# Exploring a minibinder against a RelE/ParE family toxin

The target is a type II toxin-antitoxin system RelE/ParE family toxin from Burkholderiaceae.

Target sequence: MARVELHPDAREDLRQLAKTELEFVKKLLALIQQLNCDPKLRDRLLEHGYGQSDIDVINVKKWLRLYNKERKDLWRFRPLGLGEIGLGHRVFYAYHWRTQCFHILAVVHRNLVDYDSPAHPLAQRIRRAYDGL

Starting minibinder: HIIEKVDKKYSKLSKSGDLSAIVKHVADALDVLMDMIKDQEKWKKAGRLRVKALAIGKDLEENPNISPRKREEYYDDLEDIHEQMILLFEEVLQ

The predicted pose of the binder on its target:
């Protein structure tokens, strides 16, 4: 059975977010627990484009620029089921096929994502975490 | 140089929070890209991206009070359009 685990970098992201956005962190941890317990929802983490309905709790996309340039199978989901909390946040993750485990590598707000540079420190951090799986 | 300029302008506009400005930028950049494309399938793909961006722009004009959820959905849609546009630019200029 596949599991969802937090990489140490993502744990640190949550620790920092808890200082100013504790309610979001609590609700996101509950969503992560839901992903651990609900294999149907968890399987959606590999479905590019999932989450188009108003009732969906995640929106899932592949990170295509890194996939096409560097062949890294990196994904992100947007938490949608937390009300108006967390709408601009993204959870970056990868699936490790040998262990059948999803690894959450980062939790960030979209304002920190730099689409004009794969060399951005956040992208480099996520890339390094991916490579260490 | 053109890919770097398009990327940098997108990043600046995205942080500004002005969705309409993002739409205009993306549509303008797609116009430039489409003028460079000789392959019909790539041209059609760029055209579909442009149509999607302009539809967002029209909705923003017609519905000034869109929900926070819809606003973030449009940010995400425009990000996806930008990402695909950059990949097409890279293919064409290669």
């Amino acid at each position: 059975m596949a599991r969802v685990e937090l990489h140490p970098d993502a744990r640190e992201d949550l620790r920092q977010l808890a200082k100013t956005e504790l309610e979001f962190v609590k609700k996101l941890l509950a969503l992560i627990q839901q992903l651990n317990c609900d294999p149907k929802l968890r399987d959606r983490l590999l479905e590019h484009g999932y989450g188009q309905s108003d009732i969906d709790v995640i929106n899932v996309k592949k990170w295509l620029r890194l996939y096409n340039k560097e062949r890294k199978d990196l994904w992100r989901f947007r938490p949608l089921g937390l009300g108006e909390i967390g709408l601009g946040h993204r959870v970056f993750y990868a699936y490790h096929w040998r262990t059948q485990c999803f690894h959450i590598l980062a939790v960030v707000h979209r304002n920190l994502v730099d689409y004009d540079s794969p060399a951005h420190p956040l992208a480099q951090r996520i890339r390094r975490a991916y490579d260490g799986l | 140089h053109i890919i770097e300029k398009v990327d940098k302008k997108y990043s600046k506009l995205s942080k500004s929070g002005d969705l309409s400005a993002i739409v205009k930028h993306v549509a303008d950049a797609l116009d430039v890209l489409m003028d460079m494309i000789k392959d019909q399938e790539k041209w059609k793909k760029a055209g579909r991206l442009r149509v999607k961006a302009l539809a967002i722009g029209k909705d923003l004009e017609e519905n000034p009070n869109i929900s926070p959820r819809k606003r973030e959905e449009y940010y995400d849609d425009l990000e996806d359009i930008h990402e695909q546009m950059i990949l097409l630019f890279e293919e064409v200029l290669q």

All structures and binding effects here are computed estimates that await experimental confirmation.

## 1. E72D, Y75Q, D80N

Q: In the binder, Glu72 and Tyr75 both contact target Arg110, while Asp80 grazes target Lys61. How do E72D, Y75Q and D80N affect binding?

A: Predicted binding is about the same, so the starting sequence remains the working design. Asp72 forms salt bridges with target Arg78 and Arg90 as well as Arg110, but the other swaps may offset any benefit.

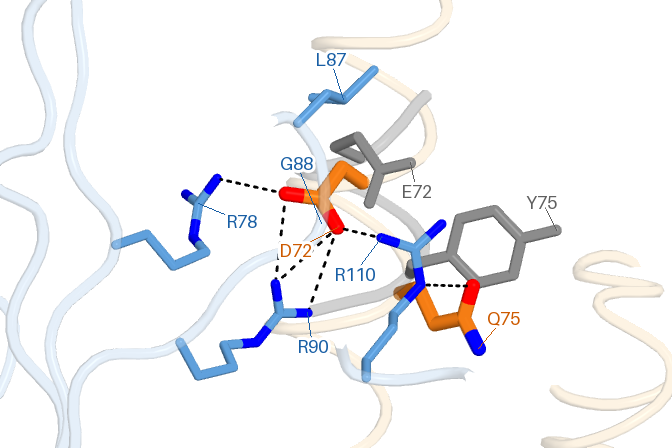
E72D and Y75Q near target Arg78, Arg90 and Arg110, with old side chains gray, new ones orange and target residues blue. The close-ups each come from a single predicted structure, whose polar contacts are dashed; a bond that most other predictions lack is treated as absent in the text.

## 2. D7N, E83M, Q84F

Q: Binder Asp7 pairs with target Arg65, Glu83 hydrogen-bonds to the target backbone there, and Gln84 brushes target Leu64. What would you expect from D7N, E83M and Q84F?

A: Probably no real change in predicted strength. The pairing and backbone bonds go, perhaps balanced by binder Phe84 resting on target Leu64 and binder Glu90 picking up target Arg65.

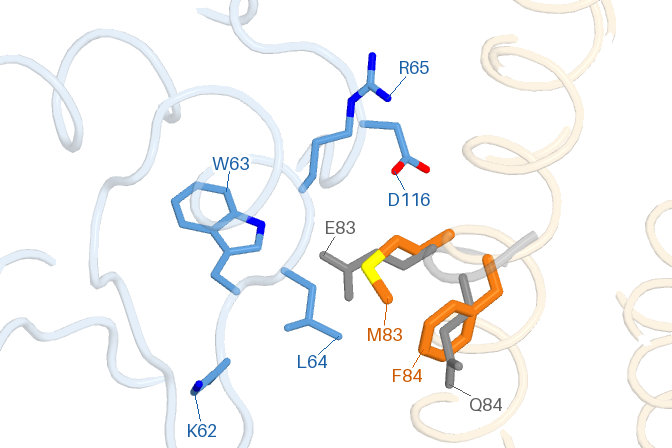
E83M and Q84F beside target Leu64 and Arg65.

## 3. S11N, D76E, E90N

Q: Binder Ser11 hydrogen-bonds to target Asp114, Asp76 bridges target Lys61, Arg76 and Arg90, and Glu90 pairs with target Lys69. Would I regret ordering S11N, D76E and E90N?

A: Probably, as predicted binding gets far worse. No reliable bound structure emerges. Glutamate may be too long for position 76, though the other swaps could contribute.

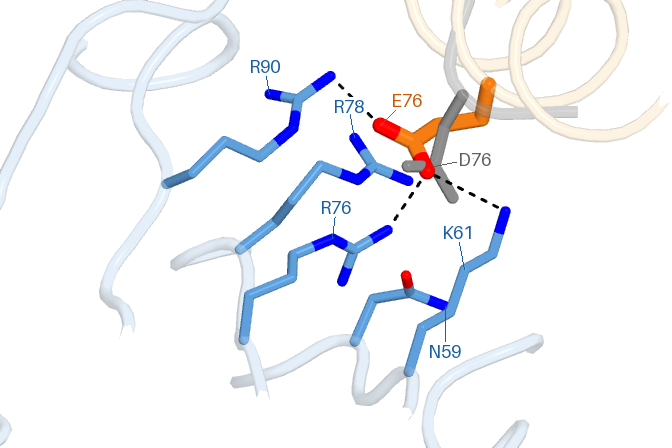
D76E among target Lys61, Arg76, Arg78 and Arg90.

## 4. E72D, D76N, E79D

Q: Binder Glu72 pairs with target Arg110, while Asp76 and Glu79 share target Arg90. Does the E72D, D76N, E79D mutant gain or lose affinity?

A: It loses predicted affinity, and its placement is uncertain. E72D is tolerated in mutant 1, so suspicion falls on the lost charge at 76 or the shorter reach at 79.

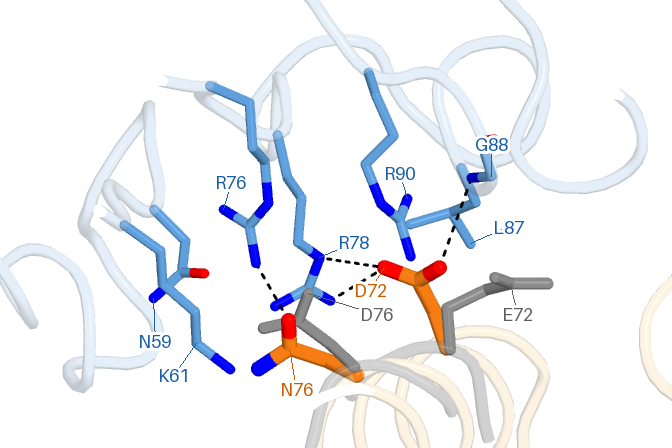
D76N and E72D near target Lys61, Arg78 and Arg90.

## 5. Y75R, Q84M

Q: Binder Tyr75 lies against target Arg110, and Gln84 just reaches target Leu64. What do Y75R and Q84M do to the strength of the complex?

A: They are predicted to weaken it greatly, leaving no trustworthy contacts to inspect. Repulsion between the new arginine and target Arg110 is one plausible cause.

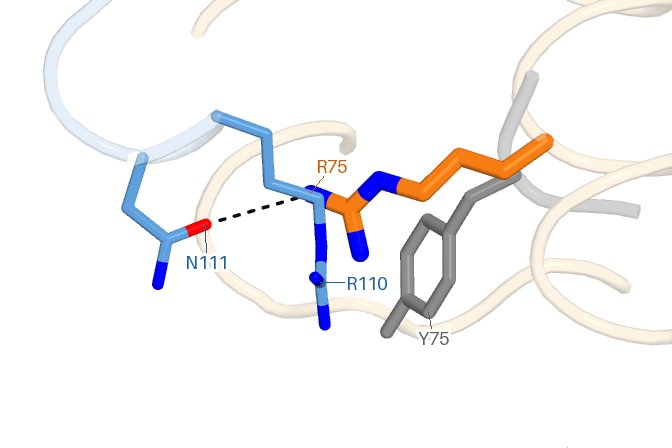
Y75R beside target Arg110 and Asn111.

## 6. V32E, Y75F, E79R

Q: Binder Val32 makes no lasting contact, Tyr75 meets target Arg110, and Glu79 engages target Arg90 and Tyr115. Are V32E, Y75F and E79R an upgrade or a downgrade?

A: A predicted downgrade, with no dependable binding arrangement. Reversing the charge beside target Arg90 may be responsible, but that swap is not tested alone.

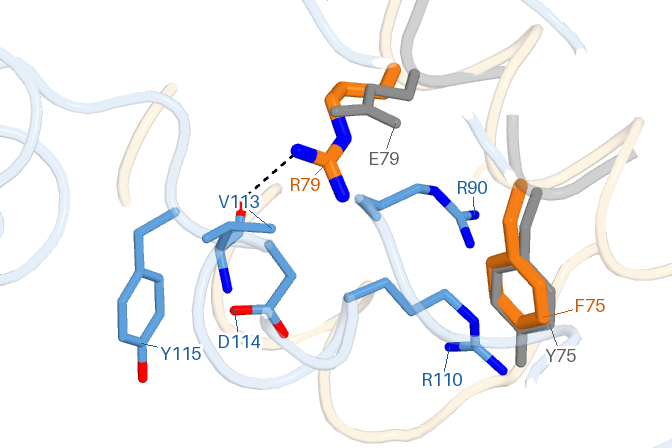
E79R and Y75F near target Arg90, Arg110 and Tyr115.

## 7. E72Q, D76A

Q: Binder Glu72 and Asp76 together form salt bridges with target Lys61, Arg76, Arg90 and Arg110. What is the consequence of E72Q and D76A?

A: Sharply reduced binding is predicted, and the binder cannot be placed reliably. Removing both acids probably leaves this positive patch without its main partners.

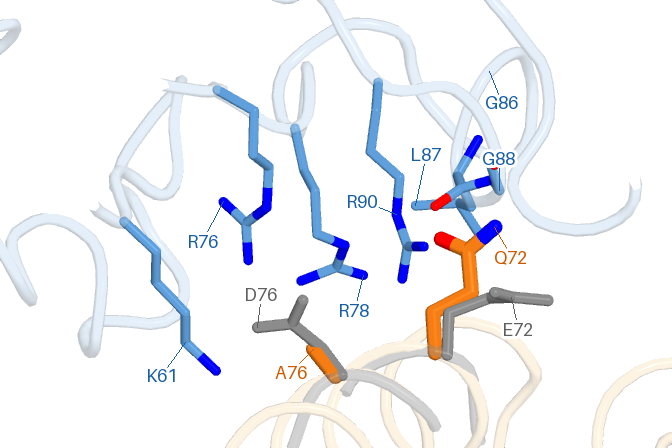
D76A and E72Q overlaid on the working design's pose, near target Lys61, Arg78 and Arg90.

## 8. D7H, E79M

Q: Binder Asp7 pairs with target Arg65, and Glu79 bonds to target Arg90 and Tyr115. What should D7H and E79M do, if anything?

A: They are expected to weaken binding. His7 and Met79 still touch target Asp116 and Tyr115 respectively, but packing apparently cannot replace the lost polar bonds.

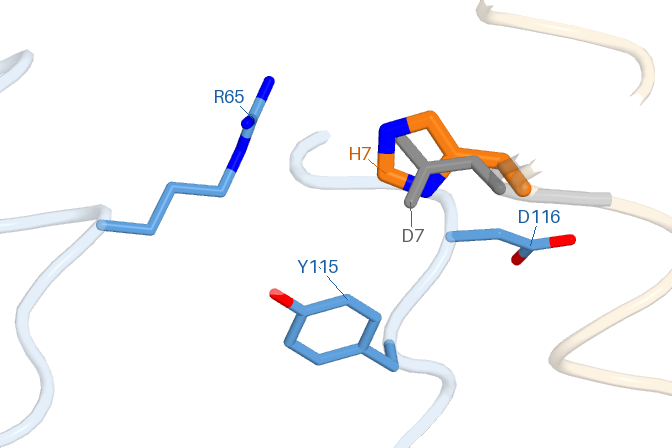
D7H beside target Arg65 and Asp116.

## 9. D76P, E79N, E83S

Q: Binder Asp76 and Glu79 pair with the positive patch, while Glu83 holds the backbone of target Leu64 and Arg65. Are D76P, E79N and E83S an order I'd regret?

A: Probably, since computed binding is much worse. No convincing complex forms. Three acids disappear, and proline may also distort helix 4, the binder's main contact helix.

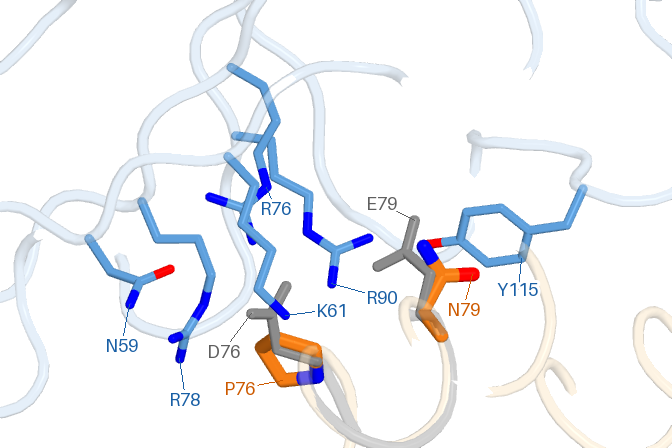
D76P and E79N overlaid on the working design's pose, near target Lys61, Arg90 and Tyr115.

## 10. S14Y, E72D, E73D

Q: Binder Ser14 skims target Arg110, Glu72 pairs with it, and Glu73 hardly reaches target Arg78. Do S14Y, E72D and E73D gain or lose affinity?

A: They bring a large predicted gain, and this becomes the working design. Tyr14 leans on target Arg110, Asp72 bridges target Arg78, Arg90 and Arg110, and Asp73 pairs with target Arg78. The shorter acids and added ring seem to suit these arginines, even though binder Glu79 loses its polar bonds and now sits near target Asp116.

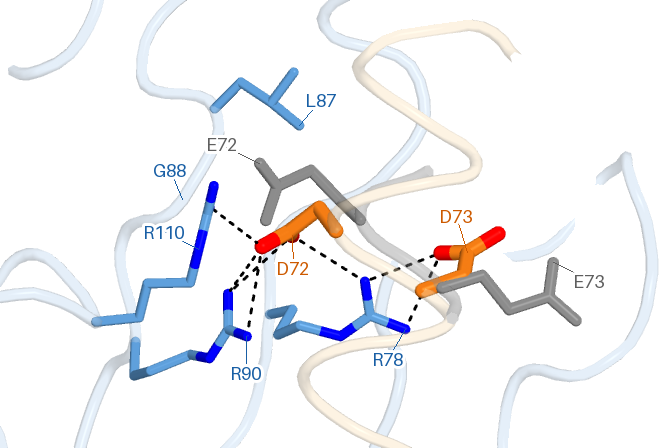
E72D and E73D among target Arg78, Arg90 and Arg110.

## 11. Y14S, D72E, L87E

Q: Binder Tyr14 touches target Arg110, Asp72 joins the arginine cluster, and binder Leu87 nestles against target Leu64, Arg65 and Asn68. Upgrade or downgrade for Y14S, D72E and L87E?

A: A downgrade in predicted binding. Ser14 makes little contact, Glu72 keeps a salt bridge only to target Arg110, and Glu87 disengages. Any of these losses could contribute.

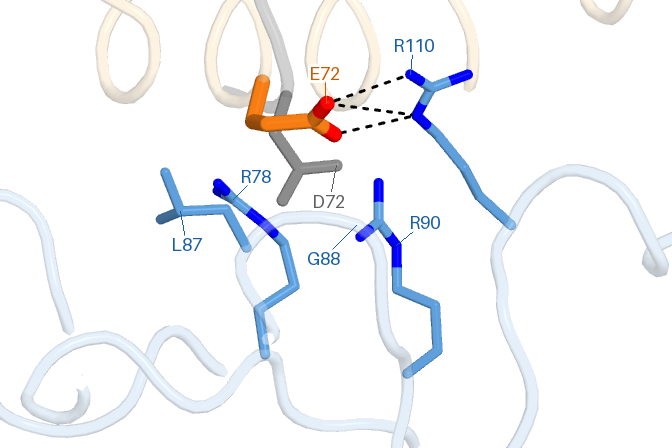
D72E near target Arg78, Arg90 and Arg110.

## 12. Y14A, D72E

Q: Binder Tyr14 and Asp72 share target Arg110, with Asp72 also reaching target Arg78 and Arg90. What do Y14A and D72E do to the complex?

A: They weaken the modelled complex. Ala14 offers little packing, and Glu72 misses target Arg78 and Arg90. With binder Leu87 intact, this points to position 14, 72 or both.

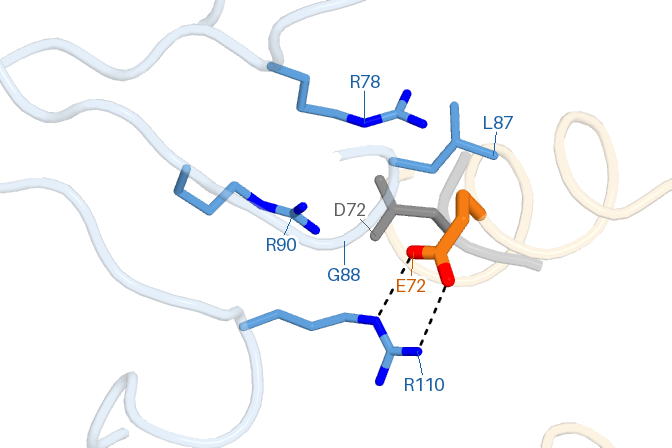
D72E beside target Leu87, Arg90 and Arg110.

## 13. D7K, D72Y, E83W

Q: Binder Asp7 pairs with target Arg65, Asp72 with the arginine cluster, and Glu83 bonds to target Trp63 and the neighbouring backbone. How would you sum up D7K, D72Y and E83W?

A: Greatly reduced predicted binding. The new rings find surfaces to rest on, but the binder shifts. Bulk seems a poor substitute for these acids' polar bonds.

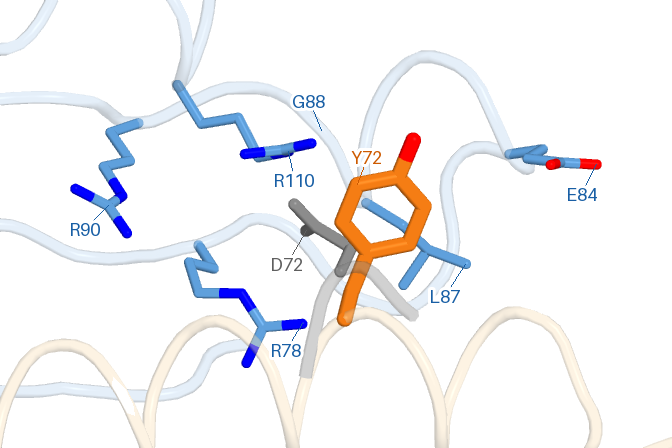
D72Y near target Leu87, Gly88 and Arg110.

## 14. K15I, E79S

Q: Binder Lys15 has no stable contact, while Glu79 rests on target Tyr115 near Asp116. What would you expect of K15I and E79S?

A: Much weaker predicted binding. Ile15 only grazes target Asn111 and Asp114, and Ser79 loses touch with the target. Serine removes a likely charge repulsion but may be too short to reach target Tyr115.

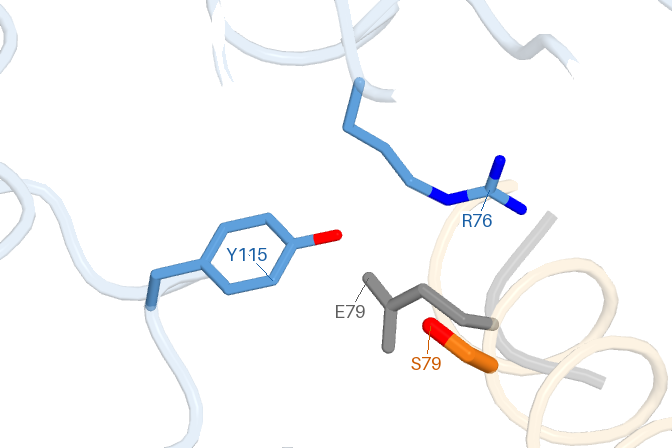
E79S near target Arg76 and Tyr115.

## 15. D73Q, E79Q

Q: Binder Asp73 pairs with target Arg78, and Glu79 sits by target Tyr115 and Asp116. Would I regret ordering D73Q and E79Q?

A: No, predicted binding improves, and this becomes the working design. Gln73 lies against target Arg78. Gln79 keeps its contact with target Tyr115 without a negative charge beside target Asp116, a plausible source of the gain. Unlike in mutant 8, the replaced Glu79 has no salt bridge to lose.

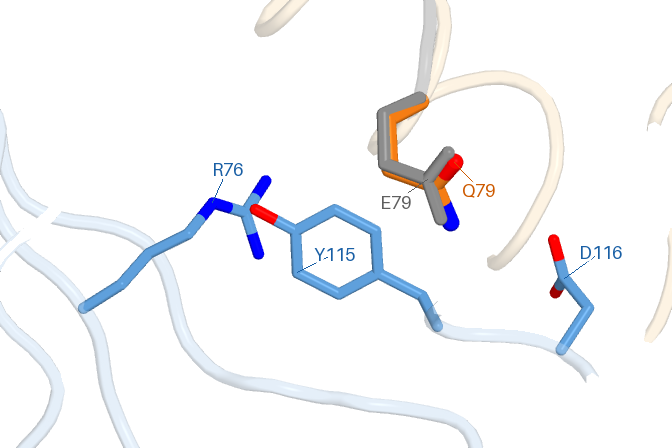
E79Q beside target Tyr115 and Asp116.

## 16. K8A, D72E

Q: Binder Lys8 has no steady partner, while Asp72 bridges target Arg78, Arg90 and Arg110. Is affinity gained or lost with K8A and D72E?

A: Predicted affinity drops steeply. Glu72 loses target Arg78, and binder Asp76 loses target Lys61. Since Ala8 also lacks a partner, the extra length at 72 is the likelier cause.

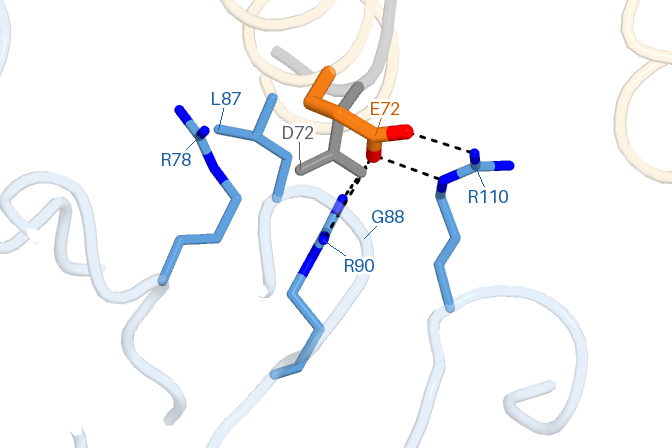
D72E among target Arg78, Arg90 and Arg110.

## 17. D7L, D76F

Q: Binder Asp7 pairs with target Arg65, and Asp76 with target Lys61, Arg76, Arg78 and Arg90. How do D7L and D76F change the complex's strength?

A: They are predicted to weaken it severely, with no credible docking. A large nonpolar ring probably fits poorly among so many positive charges, and losing Asp7 may add to the cost.

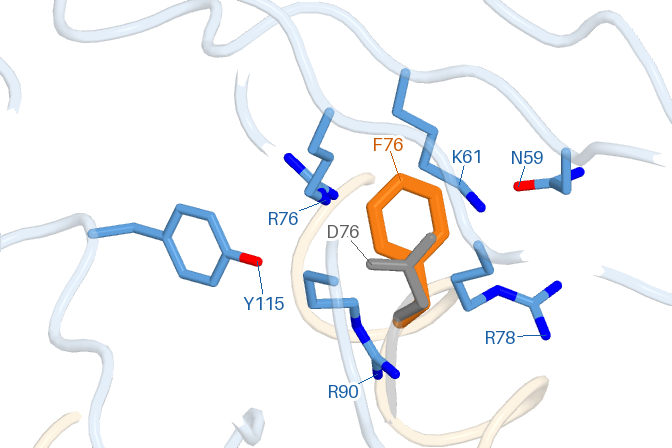
D76F overlaid on the working design's pose, among target Lys61, Arg76, Arg78 and Arg90.

## 18. Q73V, H82K

Q: Binder Gln73 rests on target Arg78, and His82 brushes target Arg65 and Asp116. Are Q73V and H82K an upgrade or a downgrade?

A: Neither. The prediction is a sideways move, so the working design stays. Lys82 pairs with target Asp116, a gain perhaps cancelled by its closeness to target Arg65 and by weaker contact with target Arg78.

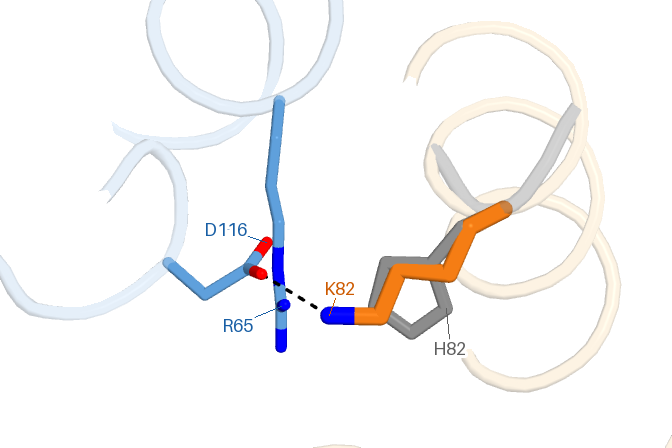
H82K near target Arg65 and Asp116.

## What this target wants

The best design is mutant 15, predicted to bind far better than the start. Relative to the start, it carries S14Y, E72D, E73Q and E79Q.

Final sequence: HIIEKVDKKYSKLYKSGDLSAIVKHVADALDVLMDMIKDQEKWKKAGRLRVKALAIGKDLEENPNISPRKRDQYYDDLQDIHEQMILLFEEVLQ

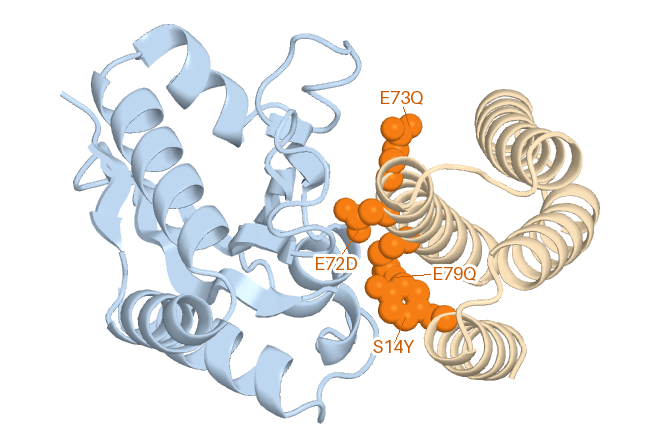
The final complex, with the target pale blue, the binder pale orange and side chains changed from the start as orange spheres.

Because swaps always come in groups, individual preferences are inferences. Above all, the predictions favor short acids at binder positions 72 and 76, facing target Lys61, Arg76, Arg78, Arg90 and Arg110. Every mutant replacing Asp76 fares worse, as does every one that gives up Asp72.

Around that core, they favor tyrosine at binder position 14 against target Arg110, and neutral glutamine at 79, long enough to reach target Tyr115. Position 73 is more permissive. Binder Asp7, Glu83 and Leu87 cover the patch around target Leu64 and Arg65, although mutant 2 suggests those two acids are replaceable.

The predictions argue against lengthening or neutralising the central aspartates, shortening binder residue 79, or placing arginine at 75 or 79 beside an already positive target surface.